Reshaping a nanobody against the S4 domain of tyrosine–tRNA ligase

Our starting design is a 121-residue nanobody that sits against the strands and neighbouring loops of the S4 RNA-binding domain of Streptococcus pneumoniae tyrosine–tRNA ligase. Every structure and every effect on binding here is computed rather than measured.

The target sequence is: NNIVELLVSSGIVNSKRQAREDVQNGAIYVNGDRIQDLDYVLSDADKLENELTVIRRGKKKYFVLTY

The starting nanobody is: QWQLVESGGGLVQAGGSLRLSCTASGFTLSDYDMGWYRQTAGNEREWVALIFLEVFTFYADSVKGRFTISRDNAKNTVYLQMNSLKPEDTAVYYCTAMAAPDDSDVPDRYWGQGTPVTVSS

Modelled complex:
């Protein structure tokens, strides 16, 4: 699924509306890279050590997706 | 002015070691997540080592166990210790600061100019 759906299903953002807004506004980082493409889909390249992805929301909110 | 300056690159024989340094001026490194990337000719930059929240470190599979990222906040510097070097590690190595959020007038990612590393067989 795309970044918007992932942010909601993982609980990082509470609604698709807020998730789209956060992505568009540049508040979402995947492994340190700002992602502003609403259709972006995480791939194996986004898995650090094949185990996890670090998502940052805004300045200081860090989340870890495990696989 | 905001600068990241890499140093410590050079020519080394396979099996050798190098320590790369990246010193920030104009800003405080401890406010940022940091990383090292590398680039070979004709390819995109690839991540090598990352450090989040000052302490959580991650390594690309190709370097895990041989490379160590660390930081010295008193010297405003991040390091990459590279041991057991292989010819495949030959690249230009770039330090990056993963920028402060929206309420800053700095870029969302800032790069140094790079330091070349050549590992001969």
């Amino acid at each position: 699924n795309n970044i918007v759906e992932l942010l909601v299903s993982s609980g990082i953002v509470n609604s698709k509306r807020q998730a789209r807004e956060d992505v568009q506004n540049g508040a979402i980082y995947v492994n340190g890279d700002r992602i502003q493409d609403l259709d972006y889909v995480l791939s194996d390249a986004d898995k650090l050590e094949n185990e996890l992805t670090v998502i940052r929301r805004g300045k200081k909110k860090y989340f870890v997706l495990t696989y | 002015q905001w600068q990241l300056v890499e140093s410590g690159g050079g020519l080394v024989q396979a099996g050798g070691s190098l320590r790369l340094s990246c010193t920030a001026s104009g800003f405080t490194l401890s406010d940022y997540d940091m990383g090292w990337y590398r680039q070979t000719a004709g390819n995109e930059r690839e991540w090598v080592a990352l450090i989040f929240l000052e302490v959580f470190t991650f390594y690309a599979d190709s370097v895990k166990g041989r490379f160590t990222i660390s930081r010295d906040n008193a010297k405003n510097t991040v390091y990459l210790q590279m041991n057991s070097l292989k010819p495949e590690d030959t690249a230009v190595y770039y330090c990056t600061a993963m920028a402060a959020p929206d309420d800053s007038d700095v870029p969302d990612r800032y790069w140094g100019q790079g330091t070349p590393v050549t590992v001969s067989s």

Numbering runs sequentially along each chain, following no antibody scheme. In the binder's CDR2, Phe52, Leu53 and Phe58 cover a largely hydrophobic patch that includes target Leu48, Leu52, Val54 and Tyr62. CDR3 meets a more polar surface, where binder Asp108 and Arg109 form salt bridges with target Arg34 and Asp33, respectively. Each mutant is made from and compared with the reference, the best design so far, which at first is the starting design.

The first mutant has proline in place of Leu53, which rests on target Tyr62, and glycine in place of Asp103, a CDR3 residue that grazes target Lys59. The pair likely leaves complex formation about the same, so the reference stands. Pro53 still lies against the tyrosine, and Gly103 gives up only a marginal contact.

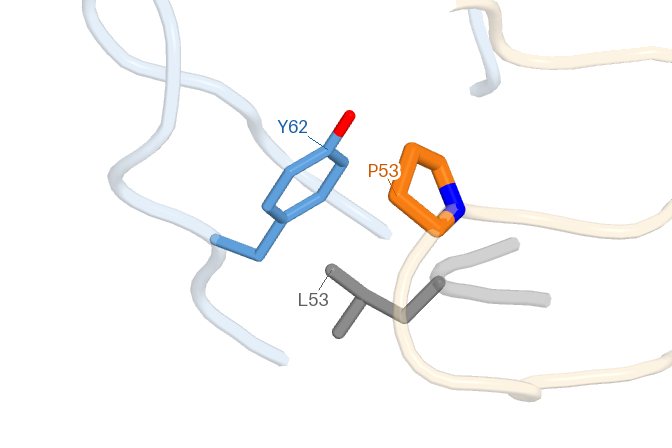
Proline in place of Leu53 beside target Tyr62, with the old side chain gray, the new one orange and the target in blue. Throughout, dashed lines are the polar contacts of just the one model drawn; only those that persist from model to model count as bonds in the text.

Next come isoleucine in place of Phe52, which lies against target Asn31, Val54 and Tyr62, and glutamine in place of Arg109, the partner of target Asp33. Were the binder to take on both, the predicted result would be a loss of binding. The complex cannot be modelled reliably. Losing either the aromatic ring or the positive charge could be responsible.

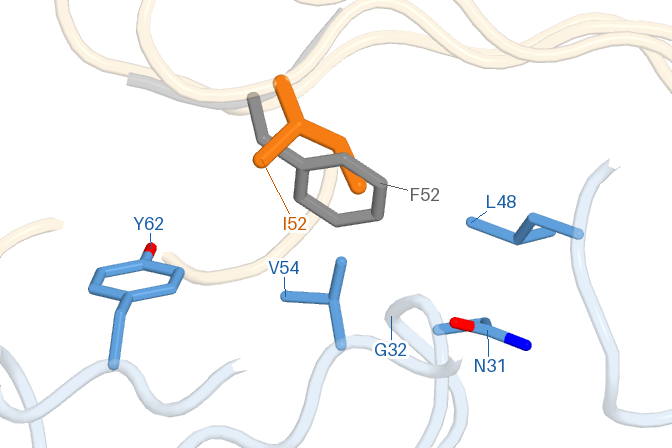
Isoleucine in place of Phe52, near target Asn31, Val54 and Tyr62.

Consider asparagine in place of Thr57, which brushes target Glu49 from CDR2, with glutamate in place of Pro101, a CDR3 residue without a lasting contact. If these are introduced, binding is expected to stay about the same, and neither is kept. Glu101 gains a salt bridge to target Lys59, but such a pair may only just repay the cost of displacing water.

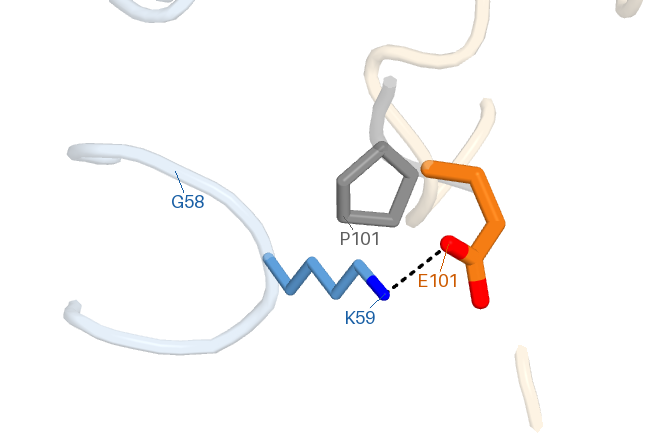
Glutamate in place of Pro101, near target Gly58 and Lys59.

Glutamate in place of Asp108 lengthens the acid that pairs with target Arg34. This likely has little effect on complex formation, and aspartate stays. Glu108 only skims the arginine, so the contacts do not readily explain the tolerance.

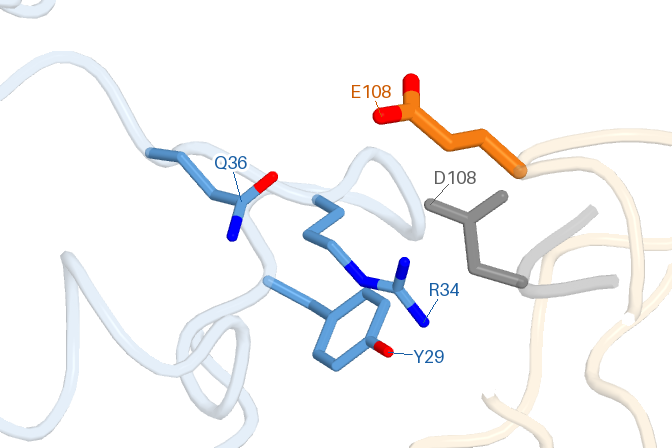
Glutamate in place of Asp108, near target Tyr29, Arg34 and Gln36.

Now take two CDR2 replacements: glycine in place of Leu53, on target Tyr62, and asparagine in place of Tyr59, which makes a backbone hydrogen bond to target Glu49. Were the binder to adopt them, the predicted result would be improved binding, and this mutant becomes the reference. Gly53 hydrogen-bonds through its backbone to target Tyr62, and binder Phe56 moves against that ring. Asn59 hardly reaches target Glu49, which also loses binder Phe58 and Lys64 but gains binder Trp47 and Asp61. Removing the leucine side chain may let the backbone approach, although the two replacements cannot be credited separately.

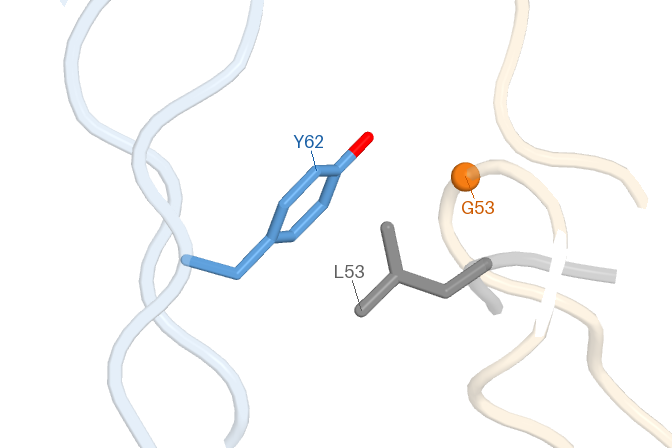
Glycine in place of Leu53, beside target Tyr62.

Tyrosine in place of Phe52 adds a hydroxyl among target Asn31, Val54 and Tyr62, while lysine in place of Arg109 alters the partner of target Asp33. If both are introduced, binding is predicted to weaken greatly. No dependable arrangement emerges. Both replacements look conservative, which suggests that exact shape matters at one site or both.

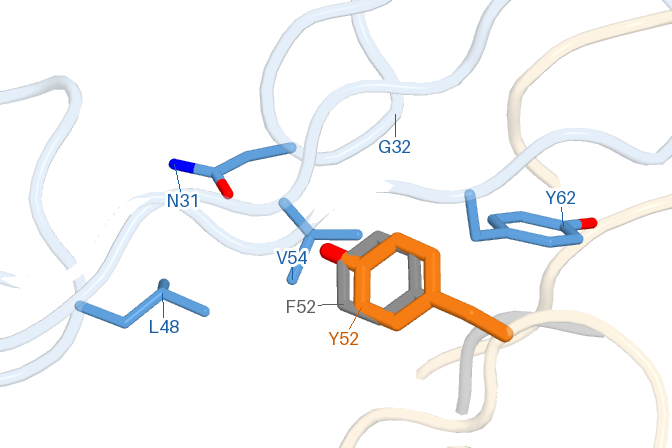
Tyrosine in place of Phe52, near target Asn31, Val54 and Tyr62.

Another mutant combines the same tyrosine in place of Phe52 with serine in place of Ala100, whose CDR3 backbone hydrogen-bonds to target Tyr29 and Arg34. The combination likely disfavors complex formation. The binder's placement is again uncertain. Suspicion falls on the shared tyrosine, but the serine may also contribute.

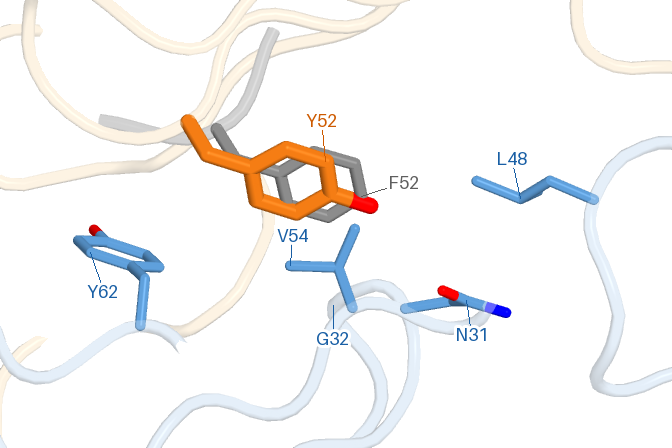
Tyrosine in place of Phe52, with target Asn31, Gly32, Leu48, Val54 and Tyr62.

Leucine in place of Ala99 enlarges a CDR3 residue that nestles against target Tyr29, Asp33 and Arg34 and makes backbone hydrogen bonds to target Gly32 and Arg56. Were the binder to take this on, we would expect a loss of binding. There is no trustworthy structure to inspect, but a larger side chain could plausibly push the backbone away from its partners.

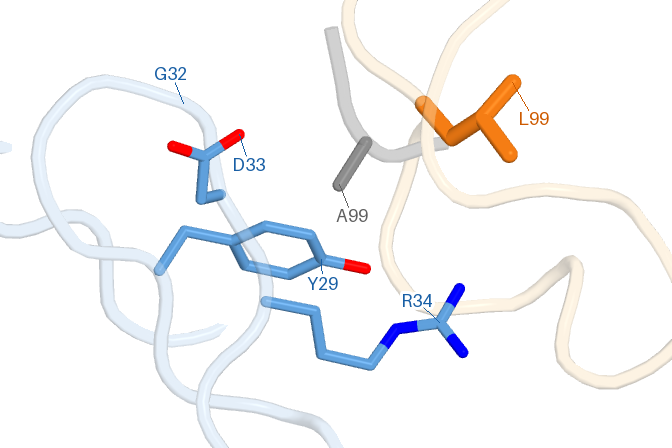
Leucine in place of Ala99, near target Tyr29, Gly32, Asp33 and Arg34.

Tryptophan in place of Ala99 and aspartate in place of Ala100 change both alanines that meet target Tyr29 and Arg34. If they are introduced, predicted binding falls sharply. The model settles on no clear complex. Crowding at position 99 would fit both this result and the leucine one, though the added charge may matter too.

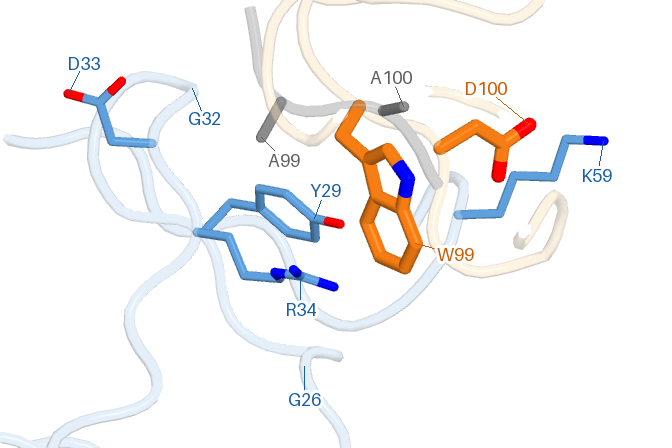
Tryptophan in place of Ala99 and aspartate in place of Ala100, near target Tyr29, Gly32, Asp33 and Arg34.

Tyrosine in place of Phe52 now appears alone, at the site lined by target Asn31, Val54 and Tyr62. It likely disfavors complex formation. Tyr52 touches the same residues, so the contacts offer no explanation. One inference is that the hydroxyl is costly to bury without a good hydrogen-bonding partner.

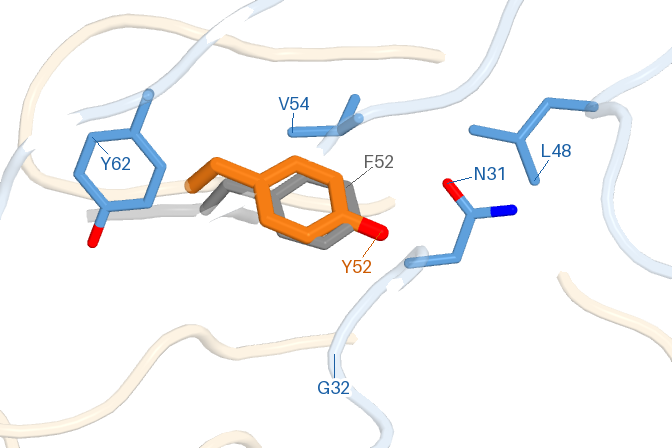
Tyrosine in place of Phe52, among target Asn31, Val54 and Tyr62.

Arginine in place of Asp108 reverses the charge of the residue bridged to target Arg34. Were the binder to carry it, the computed result would be weaker binding. Arg108 finds no stable partner, presumably because attraction to the target's arginine has become repulsion.

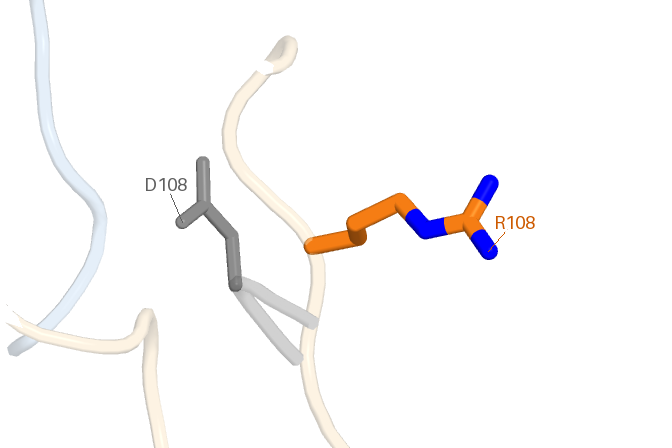
Arginine in place of Asp108, with the old binder laid onto the new pose and no target residue close enough to draw.

Methionine in place of Phe58 puts a flexible chain where a CDR2 ring rests on target Leu52 and Val54. If it is introduced, binding is predicted to improve greatly, and this mutant becomes the reference. Met58 lies along target Leu48, Glu49 and Leu52. Binder Phe52 now reaches target Leu48, and binder Phe56 trades target Tyr62 for Val54. Methionine probably follows this surface better than a rigid ring and lets its neighbours settle.

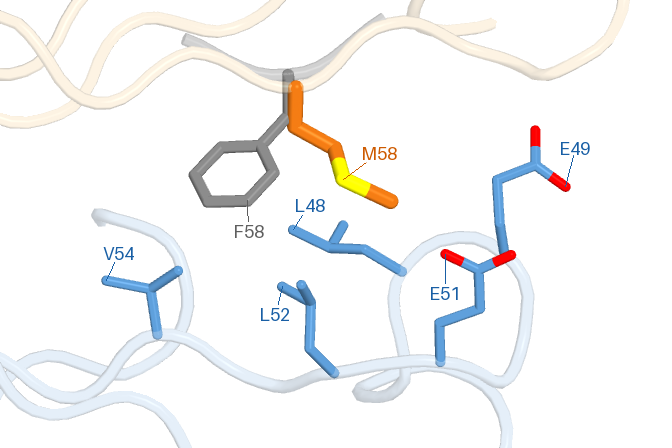
Methionine in place of Phe58, near target Leu48, Glu49, Leu52 and Val54.

Alanine in place of Asp108 and lysine in place of Arg109 alter the partners of target Arg34 and Asp33. Together they likely disfavor complex formation strongly. Lys109 keeps its salt bridge, but Ala108 holds nothing, and binder Ala99 slips off target Asp33. The missing acid is a reasonable suspect, given the charge reversal earlier, though lysine is not cleared.

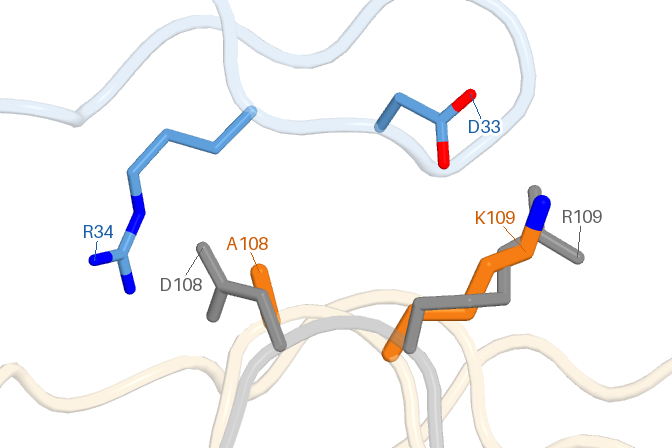
Alanine in place of Asp108 and lysine in place of Arg109, near target Asp33 and Arg34.

Isoleucine in place of Gly53 adds a branched side chain where the backbone hydrogen-bonds to target Tyr62. Were the binder to take it on, the predicted result would be a large loss of binding. No reliable pose is found. Branching so near the backbone may block its approach or forbid a loop shape that glycine allows.

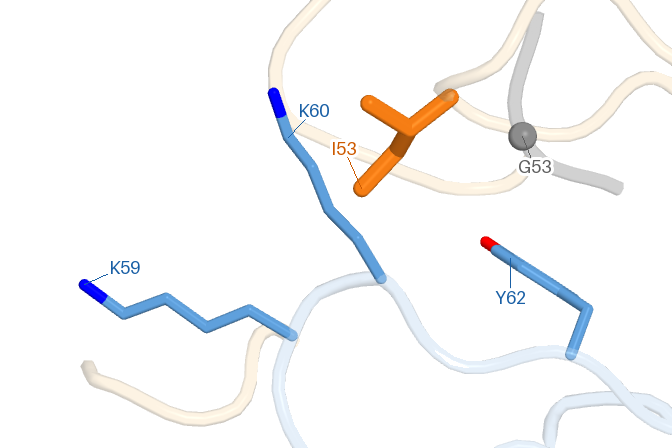
Isoleucine in place of Gly53, near target Lys59, Lys60 and Tyr62.

The same isoleucine in place of Gly53, by target Tyr62, is next joined by phenylalanine in place of Met58, which touches target Leu48, Glu49 and Leu52. If both are introduced, binding is expected to be far weaker. The new contacts cannot be read with confidence, but the outcome agrees with the single replacements, which favor glycine and methionine at these positions.

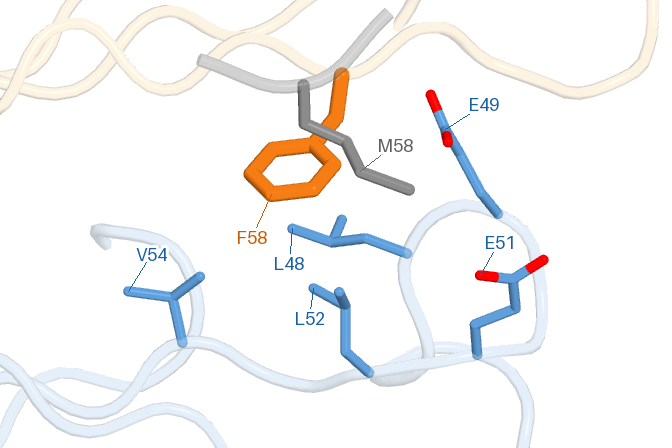
Phenylalanine in place of Met58, near target Leu48, Glu49, Leu52 and Val54.

Methionine in place of Gly53 puts an unbranched side chain on the residue bonded to target Tyr62. It likely disfavors complex formation. Met53 and binder Val55 both lean on the tyrosine, but the backbone hydrogen bond is gone. Extra packing apparently does not make up for the close approach of glycine.

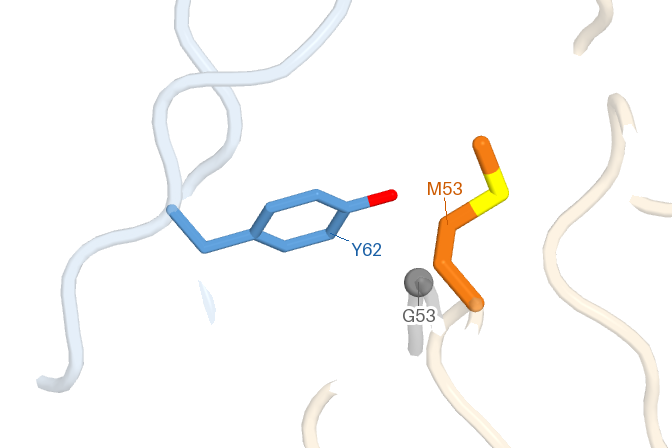
Methionine in place of Gly53, beside target Tyr62.

Now consider phenylalanine in place of Tyr32, a CDR1 residue with no persistent target contact, and leucine in place of Phe56, which sits on target Val54 and Val64. Were the binder to adopt both, we would expect improved binding, and this mutant becomes the reference. Leu56 keeps both valines, and Phe32 still has no steady partner, so the contacts leave the gain unexplained. Leucine may fit the strand surface better, or Phe32 may act indirectly.

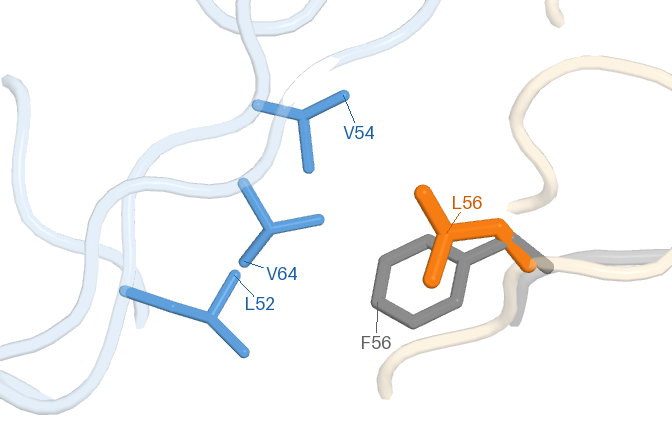
Leucine in place of Phe56, near target Leu52, Val54 and Val64.

In CDR3, methionine in place of Asp102, which lightly touches target Asn25, Gly26, Tyr29 and Arg34, comes with glutamate in place of Asp108, the partner of that arginine. If these are introduced, predicted binding stays about the same, and the reference is unchanged. Met102 rests on target Gly26 and Arg34, while Glu108 keeps the salt bridge. Either acid seems acceptable at position 108.

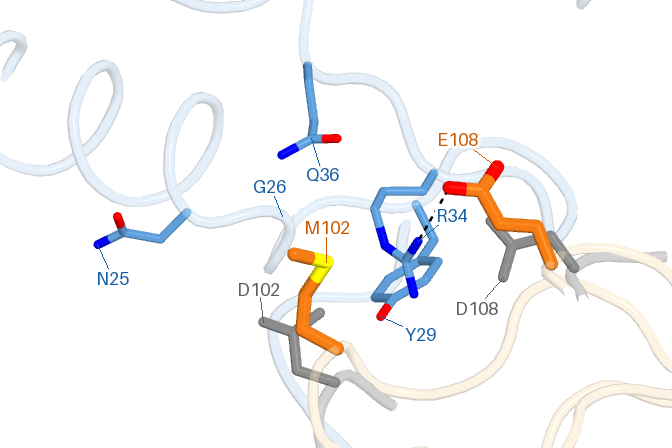
Methionine in place of Asp102 and glutamate in place of Asp108, near target Gly26, Tyr29 and Arg34.

Phenylalanine in place of Met58, which now spans target Leu48, Glu49, Glu51 and Leu52, is paired with glutamine in place of Met98, a CDR3 residue lying on target Gly32. This likely disfavors complex formation strongly. Gln98 keeps its contact and adds a hydrogen bond to the backbone of target Asn31, while Phe58 touches only target Leu52 and Val54. Binder Phe52, Leu56 and Asp103 lose target Leu48, Val54 and Lys59, respectively. The ring probably undoes the packing that methionine allows, though glutamine may share the cost.

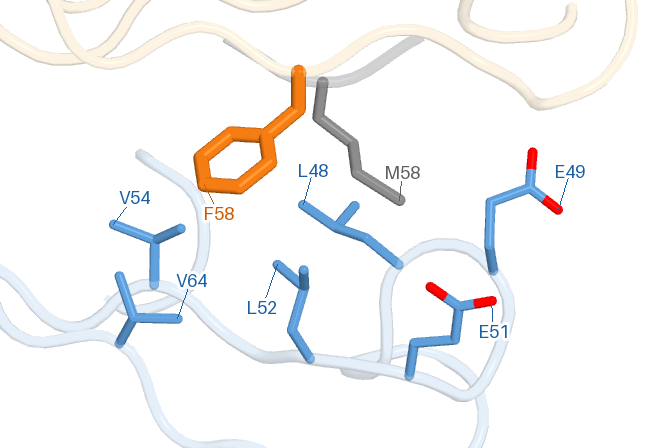
Phenylalanine in place of Met58, near target Leu48, Glu49, Glu51, Leu52 and Val54.

The best design overall has phenylalanine in place of Tyr32, glycine in place of Leu53, leucine in place of Phe56, methionine in place of Phe58 and asparagine in place of Tyr59. It is predicted to bind far better than the start, with a confidently modelled interface.

Its sequence is: QWQLVESGGGLVQAGGSLRLSCTASGFTLSDFDMGWYRQTAGNEREWVALIFGEVLTMNADSVKGRFTISRDNAKNTVYLQMNSLKPEDTAVYYCTAMAAPDDSDVPDRYWGQGTPVTVSS

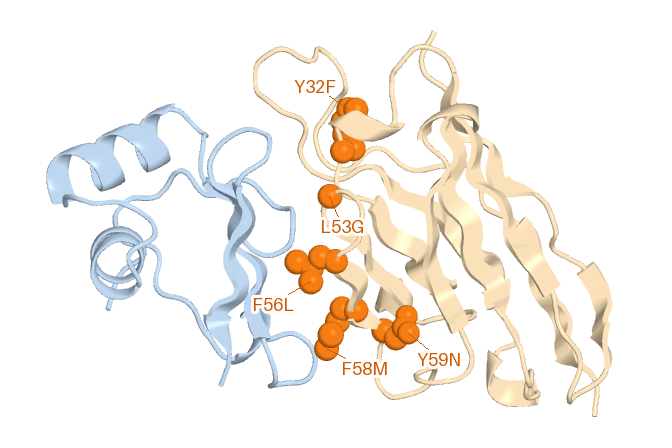
The final complex, with the target pale blue, the binder pale orange and the side chains that differ from the start as orange spheres.

Against the target's hydrophobic patch, the predictions favor a closely fitted CDR2: phenylalanine at binder position 52, glycine at 53 with its backbone bonded to target Tyr62, and flexible methionine at 58, the clearest single gain. Leucine at 56 and asparagine at 59 belong to improved designs, but neither is tested alone.

Against the polar surface, the predictions favor a small residue at binder position 99, where the backbone of Ala99 and Ala100 bonds to the target, and an acid at 108 facing target Arg34. Arginine at 109, facing target Asp33, is the safer choice, although it is only ever replaced alongside another residue. The predictions disfavor a hydroxyl on the ring at 52, bulk at 53 or 99, a return to phenylalanine at 58, and loss of the negative charge at 108. Mutants that add contacts at 101 or 102 show no clear computed gain, so close fit appears to matter more than simply touching more of the target.